# Side-chain substitutions in a nanobody modelled against TusB

The target was TusB, a sulfurtransferase complex subunit from Halobacteria, and the binder was a 121-residue nanobody (VHH). The structures and binding effects reported here, however plausible, were computed and not measured.

Target sequence: MLYLIDEPMADIGLRTAAGDPEAVVVLLQDGVYLTPEIDADLYAVEKDVAVRGVDLPTEIESVSYDAVVELIVENEVKNFA

Starting nanobody: QVQLQESGGGLVQPGGSLRLSCAASGRTSSIDFYSWFRQAPGKEREFVAVAFAIGGSKFYADSVQGRFTVSRDDAKNTVYLQMNSLKPEDTAVYYCAIWGRSEGFYLKPYWGQGTQVTVSA

The predicted pose of the binder on its target:
Amino acid sequence: MLYLIDEPMADIGLRTAAGDPEAVVVLLQDGVYLTPEIDADLYAVEKDVAVRGVDLPTEIESVSYDAVVELIVENEVKNFA
Amino acid sequence: QVQLQESGGGLVQPGGSLRLSCAASGRTSSIDFYSWFRQAPGKEREFVAVAFAIGGSKFYADSVQGRFTVSRDDAKNTVYLQMNSLKPEDTAVYYCAIWGRSEGFYLKPYWGQGTQVTVSA
């Protein structure tokens, strides 16, 4: 399951993703400030990271928006953004 | 059931402009985001643009940045792609895709049938 997460809905979004053993999380907009402590594949949108000057932890991978769109096309998606 | 119909394609000279429309019919609760893709003959489908309804974020492929603009008219349940400064390499079939909110925060995708854009001297 792909989880799109922005800061305003992050609490419910990350708790939902934590219940999914196959969770893939994409942090976008202000969600890139978060450092989720859940067992999931974690991504942050590179343009949102760069604009905000965020230093991503090693466990969070930076991705482009076109890669995010490909993930959205290829997966079932829950939107918390 | 949602049906998408693209229109506005055609033949145009380099430097010209076209506006593509993608009209959604049927009942949708909301459009969470929408995207445009294109596919030229003998090539794989490529991303053109995406827009998120909440937050208003819009993102474009590098090849179209500054020339293409996406927009939405909620009253007509229609999304648009404005294409300016068209180049021969923009020649493709253009597809719209809409992701609508469903139960449980799920997004449901709907795809259009495609409209041909041809840019030639």

The target site comprised a helical surface (Tyr65, Asp66, Val69, Ile72, Val73), a strand (Val77 to Asn79), and neighbours including Met1, Met9, Ile12, Gln29 and Phe80. Numbering is sequential along each chain. All substitutions were in the binder, and each candidate was built from and compared with the best so far, called the working design.

## 1. Positions 33, 106 and 107

This candidate had leucine in place of Phe33, tryptophan in place of Tyr106 and glutamine in place of Leu107. The original residues touched target Ile72, Met1/Lys78 and Val77/Asn79, respectively. The combination was predicted to weaken the interaction greatly. No reliable complex emerged, so the cause remained unassigned.

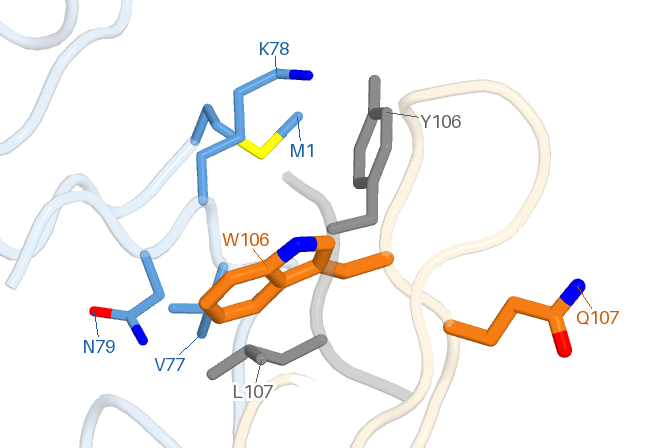
Trp106 and Gln107 near target Met1, Val77, Lys78 and Asn79, with old side chains gray, new ones orange and target residues blue. In every panel, a dashed line is a polar contact in that particular model; only those that persist from model to model count as bonds in the text.

## 2. Positions 54, 57 and 107

Proline was put in place of both Ile54, which grazed target Gln29 and Ala81, and Ser57, which hydrogen-bonded to Gln29. Phenylalanine replaced Leu107 beside the target strand. Relative to the working design, this candidate was predicted to bind far worse. Its placement was uncertain; backbone restriction or added bulk may have contributed.

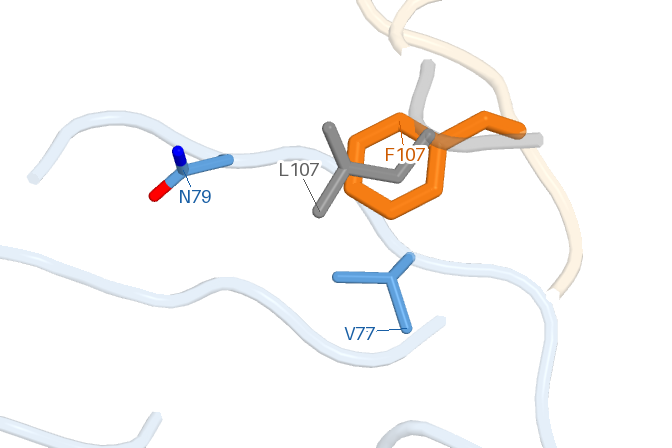
Phenylalanine in place of Leu107, near target Val77 and Asn79.

## 3. Positions 33, 55 and 105

Isoleucine replaced Phe33, against target Ile72, and aspartate replaced Gly55, which skimmed Gln29. Tyrosine replaced Phe105, which lay against target Met9, Ile12 and Phe80. Predicted binding improved, and this became the working design. Ile33 and Tyr105 preserved the earlier contacts, while binder Phe52 moved from target Tyr65 to Ile72. Asp55 gained a hydrogen bond to Gln29, a plausible but unisolated contribution.

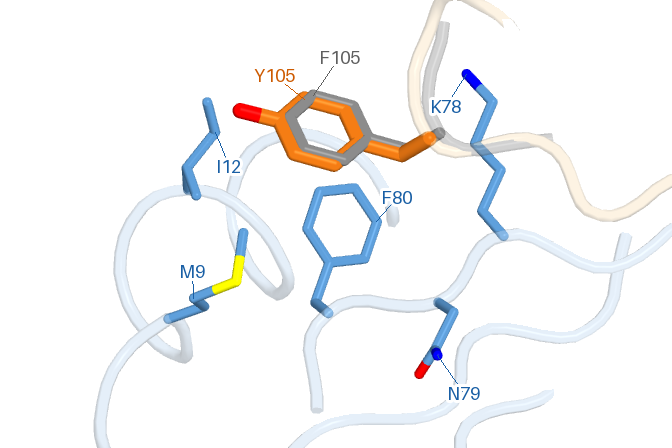
Tyrosine in place of Phe105, near target Met9, Ile12 and Phe80.

## 4. Position 105

Aspartate was put in place of Tyr105, whose ring met target Met9, Ile12 and Phe80 and whose backbone bonded to Asn79. Once it was introduced, the nanobody became a much weaker predicted binder, without a dependable pose. A short, charged side chain probably suited this nonpolar patch poorly.

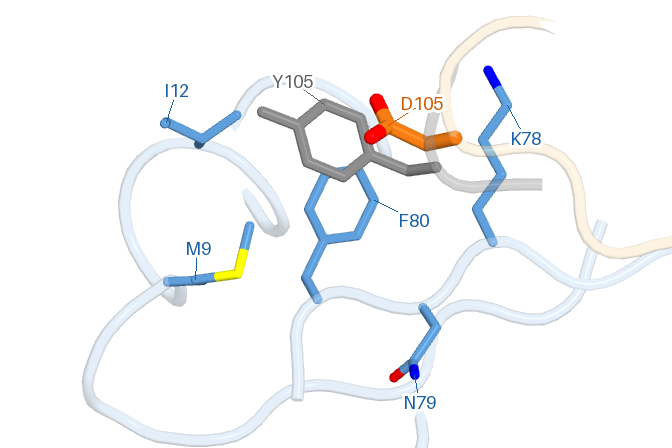
Aspartate in place of Tyr105, near target Met9, Ile12 and Phe80.

## 5. Positions 52, 55 and 107

Isoleucine replaced Phe52, glutamate replaced Asp55 and tyrosine replaced Leu107, which had contacted target Ile72, Gln29 and Val77/Asn79, respectively. Under these substitutions, predicted affinity fell sharply. The pose shifted, and Ile52 met target Tyr65 instead. Glu55 exchanged the Gln29 hydrogen bond for a salt bridge to target Lys47, while Tyr107 kept the strand contacts. The new charge pair apparently could not offset the other changes.

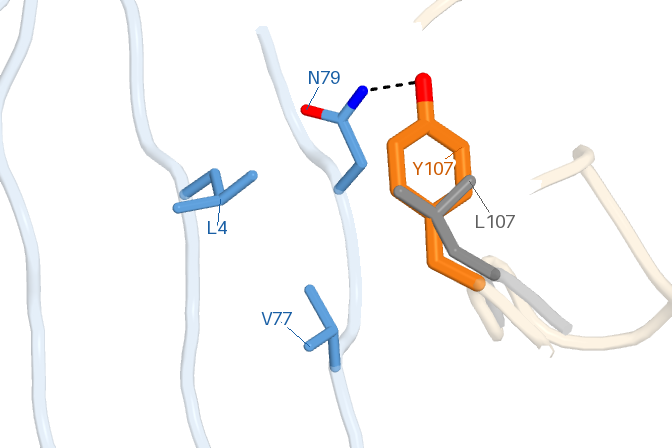
Tyrosine in place of Leu107, near target Leu4, Val77 and Asn79.

## 6. Position 59

Methionine was put in place of Phe59, which rested on target Tyr65. The substitution left the predicted interaction about the same and was not kept. Met59 still reached Tyr65, and nearby contacts were both gained and lost, suggesting that an aromatic ring was dispensable here.

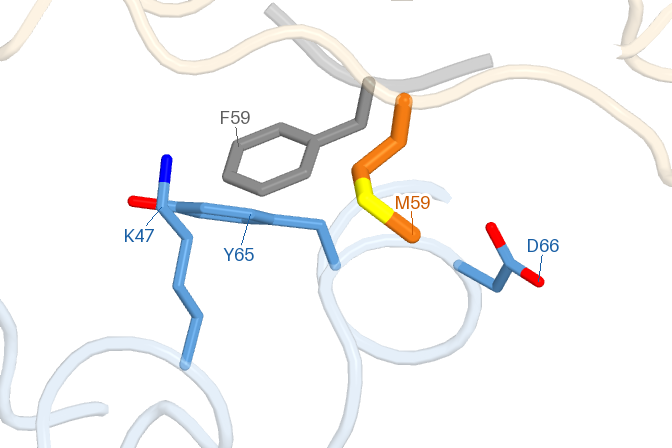
Methionine in place of Phe59, near target Lys47, Tyr65 and Asp66.

## 7. Position 105

Glutamine was put in place of Tyr105, which covered target Met9, Ile12 and Phe80. Relative to the working design, the candidate was expected to bind far worse. Gln105 kept the backbone bond to Asn79 and the Phe80 contact but lost Met9 and Ile12. Backbone pairing therefore seemed insufficient without nonpolar coverage.

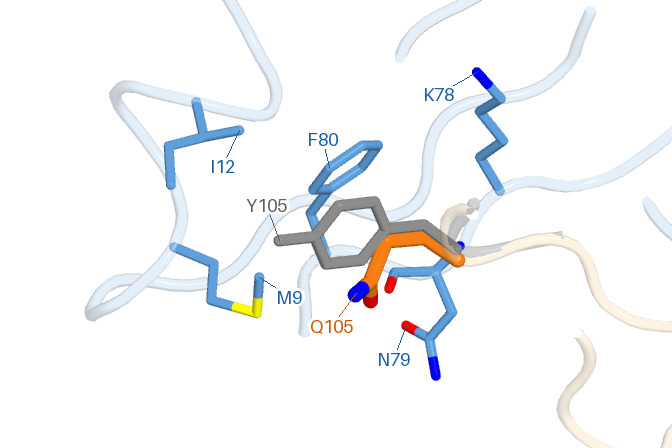
Glutamine in place of Tyr105, near target Met9, Ile12, Asn79 and Phe80.

## 8. Positions 59, 105 and 107

Tryptophan replaced Phe59, histidine replaced Tyr105 and threonine replaced Leu107, opposite target Tyr65, the Met9 patch and Val77, respectively. Predicted binding worsened greatly, and no trustworthy arrangement was found. Histidine and threonine offered less nonpolar surface, although the tryptophan could also have been responsible.

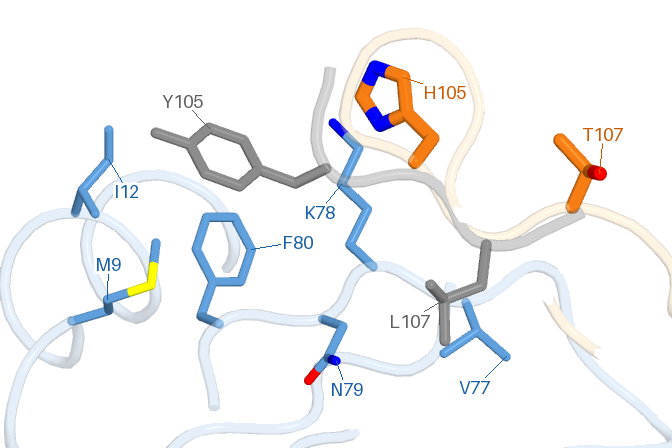
His105 and Thr107 laid onto the earlier pose, near target Met9, Ile12, Val77 and Phe80.

## 9. Positions 55, 59 and 105

Threonine replaced Asp55, the partner of target Gln29, and leucine replaced Phe59, against Tyr65. Isoleucine replaced Tyr105 at the Met9 patch. With these introduced, the nanobody became a far weaker predicted binder whose position was unresolved. Branched isoleucine may have been a poor stand-in for a flat ring, but was not tested alone.

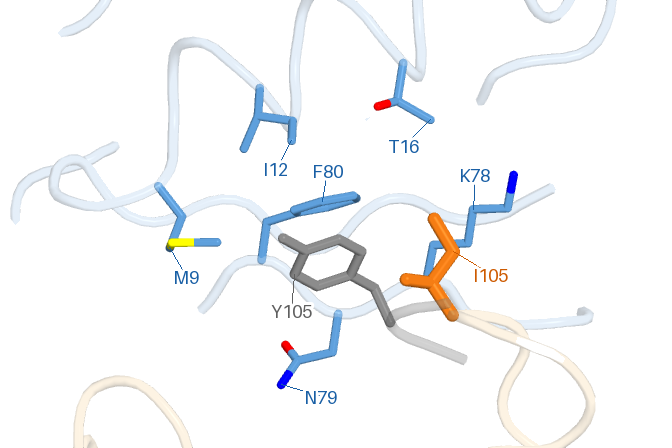
Isoleucine in place of Tyr105, near target Met9, Ile12 and Phe80.

## 10. Positions 32, 59 and 105

Serine replaced Asp32, which hydrogen-bonded to target Asn79. Leucine replaced Phe59 and phenylalanine replaced Tyr105, opposite target Tyr65 and the Met9 patch. Under these substitutions, predicted affinity went down. Leu59 retained Tyr65, but Ser32 only brushed Asn79 and Phe105 missed Ile12. Either loss could have contributed.

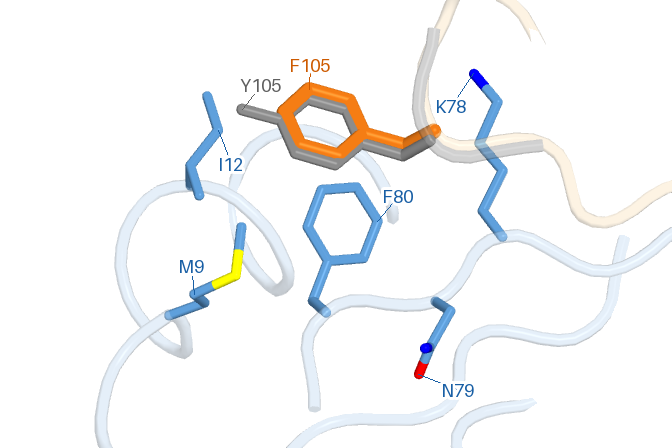
Phenylalanine in place of Tyr105, near target Met9, Ile12 and Phe80.

## 11. Positions 59, 105 and 106

Isoleucine replaced Phe59, against target Tyr65. Phenylalanine replaced both Tyr105, at the Met9 patch, and Tyr106, against target Met1 and Lys78. The predicted interaction was essentially unchanged, and the working design stood. Each position kept its partners, suggesting that neither hydroxyl was essential and pointing to Ser32 or Leu59 in the previous decline.

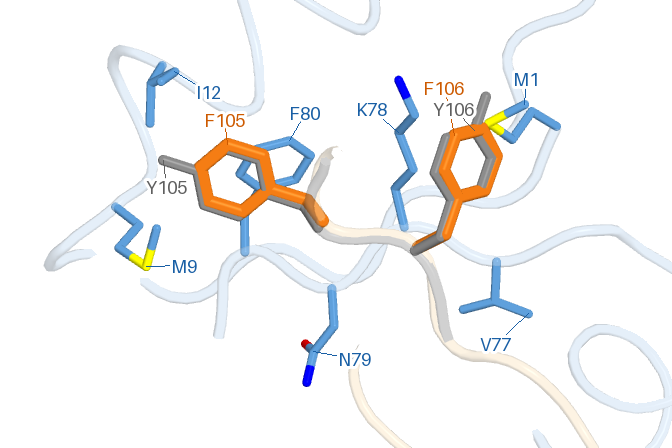
Phe105 and Phe106 in place of tyrosines, near target Met1, Met9, Ile12, Lys78 and Phe80.

## 12. Positions 52, 105 and 106

Tyrosine replaced Phe52, leucine replaced Tyr105 and phenylalanine replaced Tyr106, which had touched target Ile72, the Met9 patch and Met1/Lys78, respectively. Relative to the working design, this candidate was predicted to bind much worse, and its pose was doubtful. Since Phe106 had been tolerated, the added hydroxyl at 52 or the missing ring at 105 seemed likelier causes.

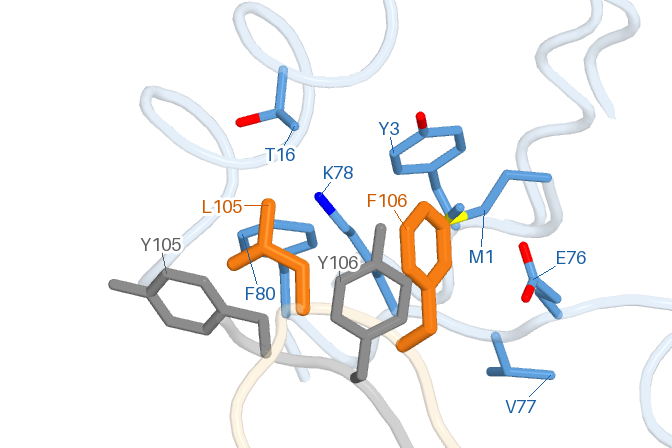
Leu105 and Phe106 laid onto the earlier pose, near target Met1, Lys78 and Phe80.

## 13. Positions 57, 59 and 107

Arginine replaced Ser57, now only grazing target Gln29, and isoleucine replaced Phe59, against Tyr65. Tryptophan replaced Leu107 beside target Val77 and Asn79. Predicted binding worsened markedly, with no credible complex. Ile59 had been tolerated, so the bulk of arginine or tryptophan was more suspect.

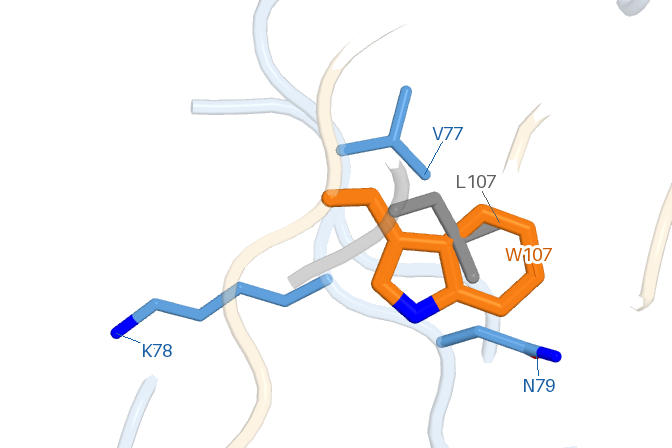
Tryptophan in place of Leu107, near target Val77, Lys78 and Asn79.

## 14. Positions 54, 106 and 107

Glycine replaced Ile54, which skimmed target Ala81. Lysine replaced Tyr106 and methionine replaced Leu107, opposite target Met1/Lys78 and Val77/Asn79. With these introduced, the nanobody became a much weaker predicted binder and could not be placed reliably. Repulsion between Lys106 and target Lys78 was one possible cause.

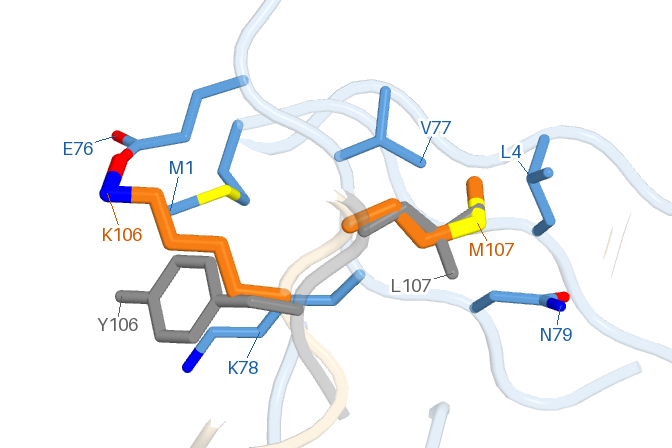
Lys106 and Met107 in place of tyrosine and leucine, near target Met1, Val77, Lys78 and Asn79.

## 15. Position 54

Proline was put in place of Ile54, which made only marginal contact with target Ala81. Under this substitution, predicted affinity went up, and the candidate became the working design. Pro54 had no persistent target contact, but binder Phe47 and Phe52 gained target Asp66 and Tyr65, respectively. Proline may have stiffened CDR2 favorably, which would implicate the other substitutions in candidate 2.

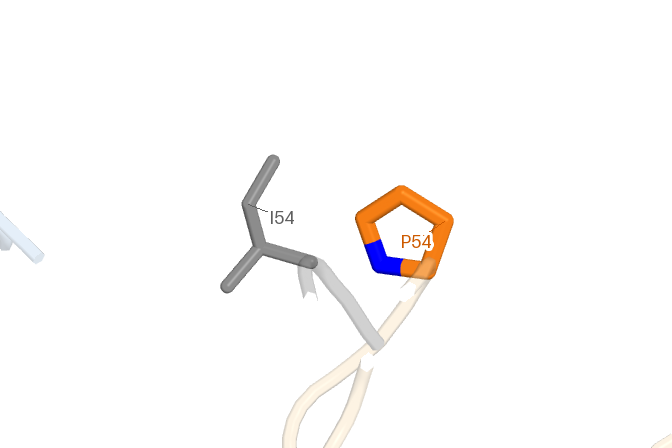
Proline in place of Ile54, with the old binder laid onto the new pose and no target residue close enough to draw.

## 16. Positions 57, 58 and 104

Threonine replaced Ser57, which in this design hydrogen-bonded to target Gln29. Leucine replaced Lys58, which had no steady partner, and aspartate replaced Gly104, which brushed target Lys78. The combination strengthened the predicted interaction and was carried forward. Thr57 rested on target Tyr65, Leu58 remained unengaged, and Asp104 formed a salt bridge with Lys78. Charge pairing and added packing were both plausible contributors.

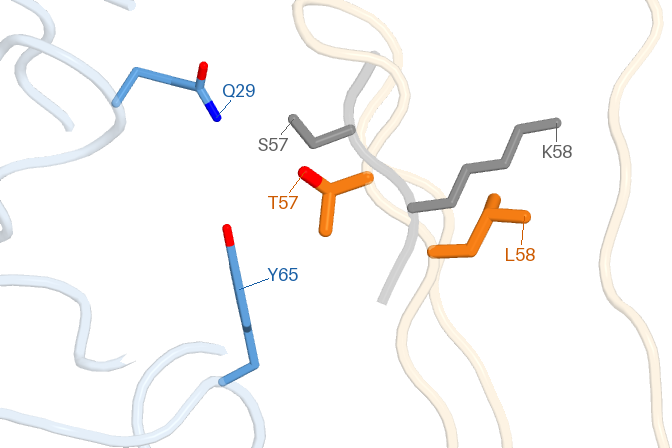
Thr57 and Leu58 in place of serine and lysine, with target Gln29 and Tyr65.

## 17. Position 99

Phenylalanine was put in place of Trp99, which lay across target Ile72 and Val73. Relative to the working design, the candidate was predicted to bind worse. Phe99 kept both partners, so the contacts alone did not explain the decline; the smaller ring may have covered them less fully.

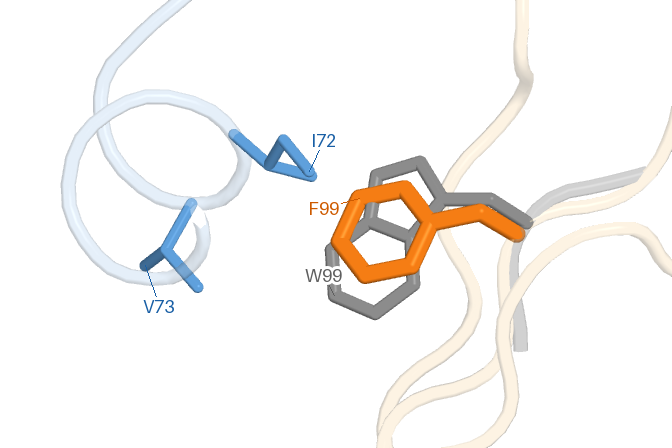
Phenylalanine in place of Trp99, near target Ile72 and Val73.

## 18. Positions 33, 54 and 106

Valine replaced Ile33, against target Ile72, and glutamate replaced Pro54, at the fringe of Asn79 and Ala81. Phenylalanine replaced Tyr106, against target Met1 and Lys78. Predicted binding worsened greatly, leaving the pose uncertain. Given the earlier tolerance of Phe106, shortening residue 33 or exchanging the rigid proline for a charged residue seemed likelier causes.

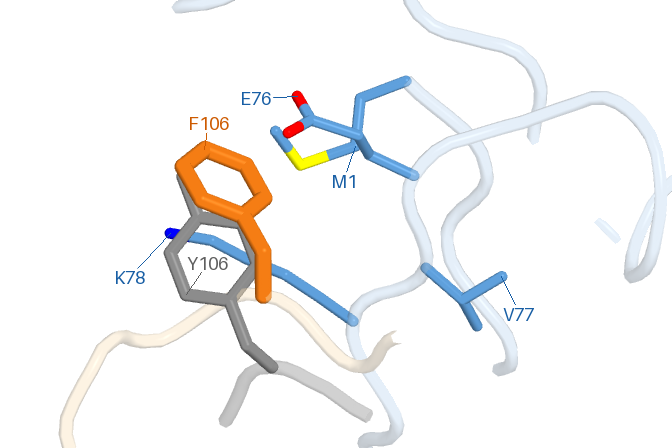
Phe106 laid onto the earlier pose, near target Met1, Glu76, Val77 and Lys78.

## Final design and interface preferences

Candidate 16 was best overall, with a confidently modelled interface and predicted binding far better than that of the start. It carried the substitutions Ile33, Pro54, Asp55, Thr57, Leu58, Asp104 and Tyr105.

Final nanobody: QVQLQESGGGLVQPGGSLRLSCAASGRTSSIDIYSWFRQAPGKEREFVAVAFAPDGTLFYADSVQGRFTVSRDDAKNTVYLQMNSLKPEDTAVYYCAIWGRSEDYYLKPYWGQGTQVTVSA

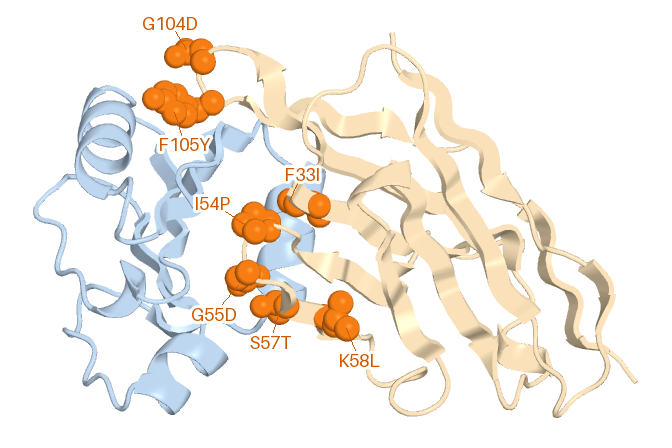
The final complex, with the target pale blue, the binder pale orange and side chains differing from the start as orange spheres.

The predictions favored nonpolar coverage of the target helix from Tyr65 to Val73, supplied by binder Ile33, Phe37, Phe47, Val50, Phe52, Phe59 and Trp99. Tryptophan outperformed phenylalanine at 99, whereas 59 tolerated methionine or isoleucine. Proline was favored at 54, apparently for loop shape.

In CDR3, binder residues 105 and 107 formed backbone hydrogen bonds with target Asn79 and Val77. The predictions favored tyrosine or phenylalanine at 105, over target Met9, Ile12 and Phe80, and accepted either at 106. Binder aspartates at 32, 55 and 104 complemented target Asn79, Gln29 and Lys78, though their separate contributions were not established.

The clearest thing to avoid was exchanging the ring at 105 for a polar side chain such as aspartate or glutamine. Every candidate with an aliphatic residue at 105, or a replacement for Phe52 or Leu107, was also predicted to bind much worse, although each carried other substitutions too.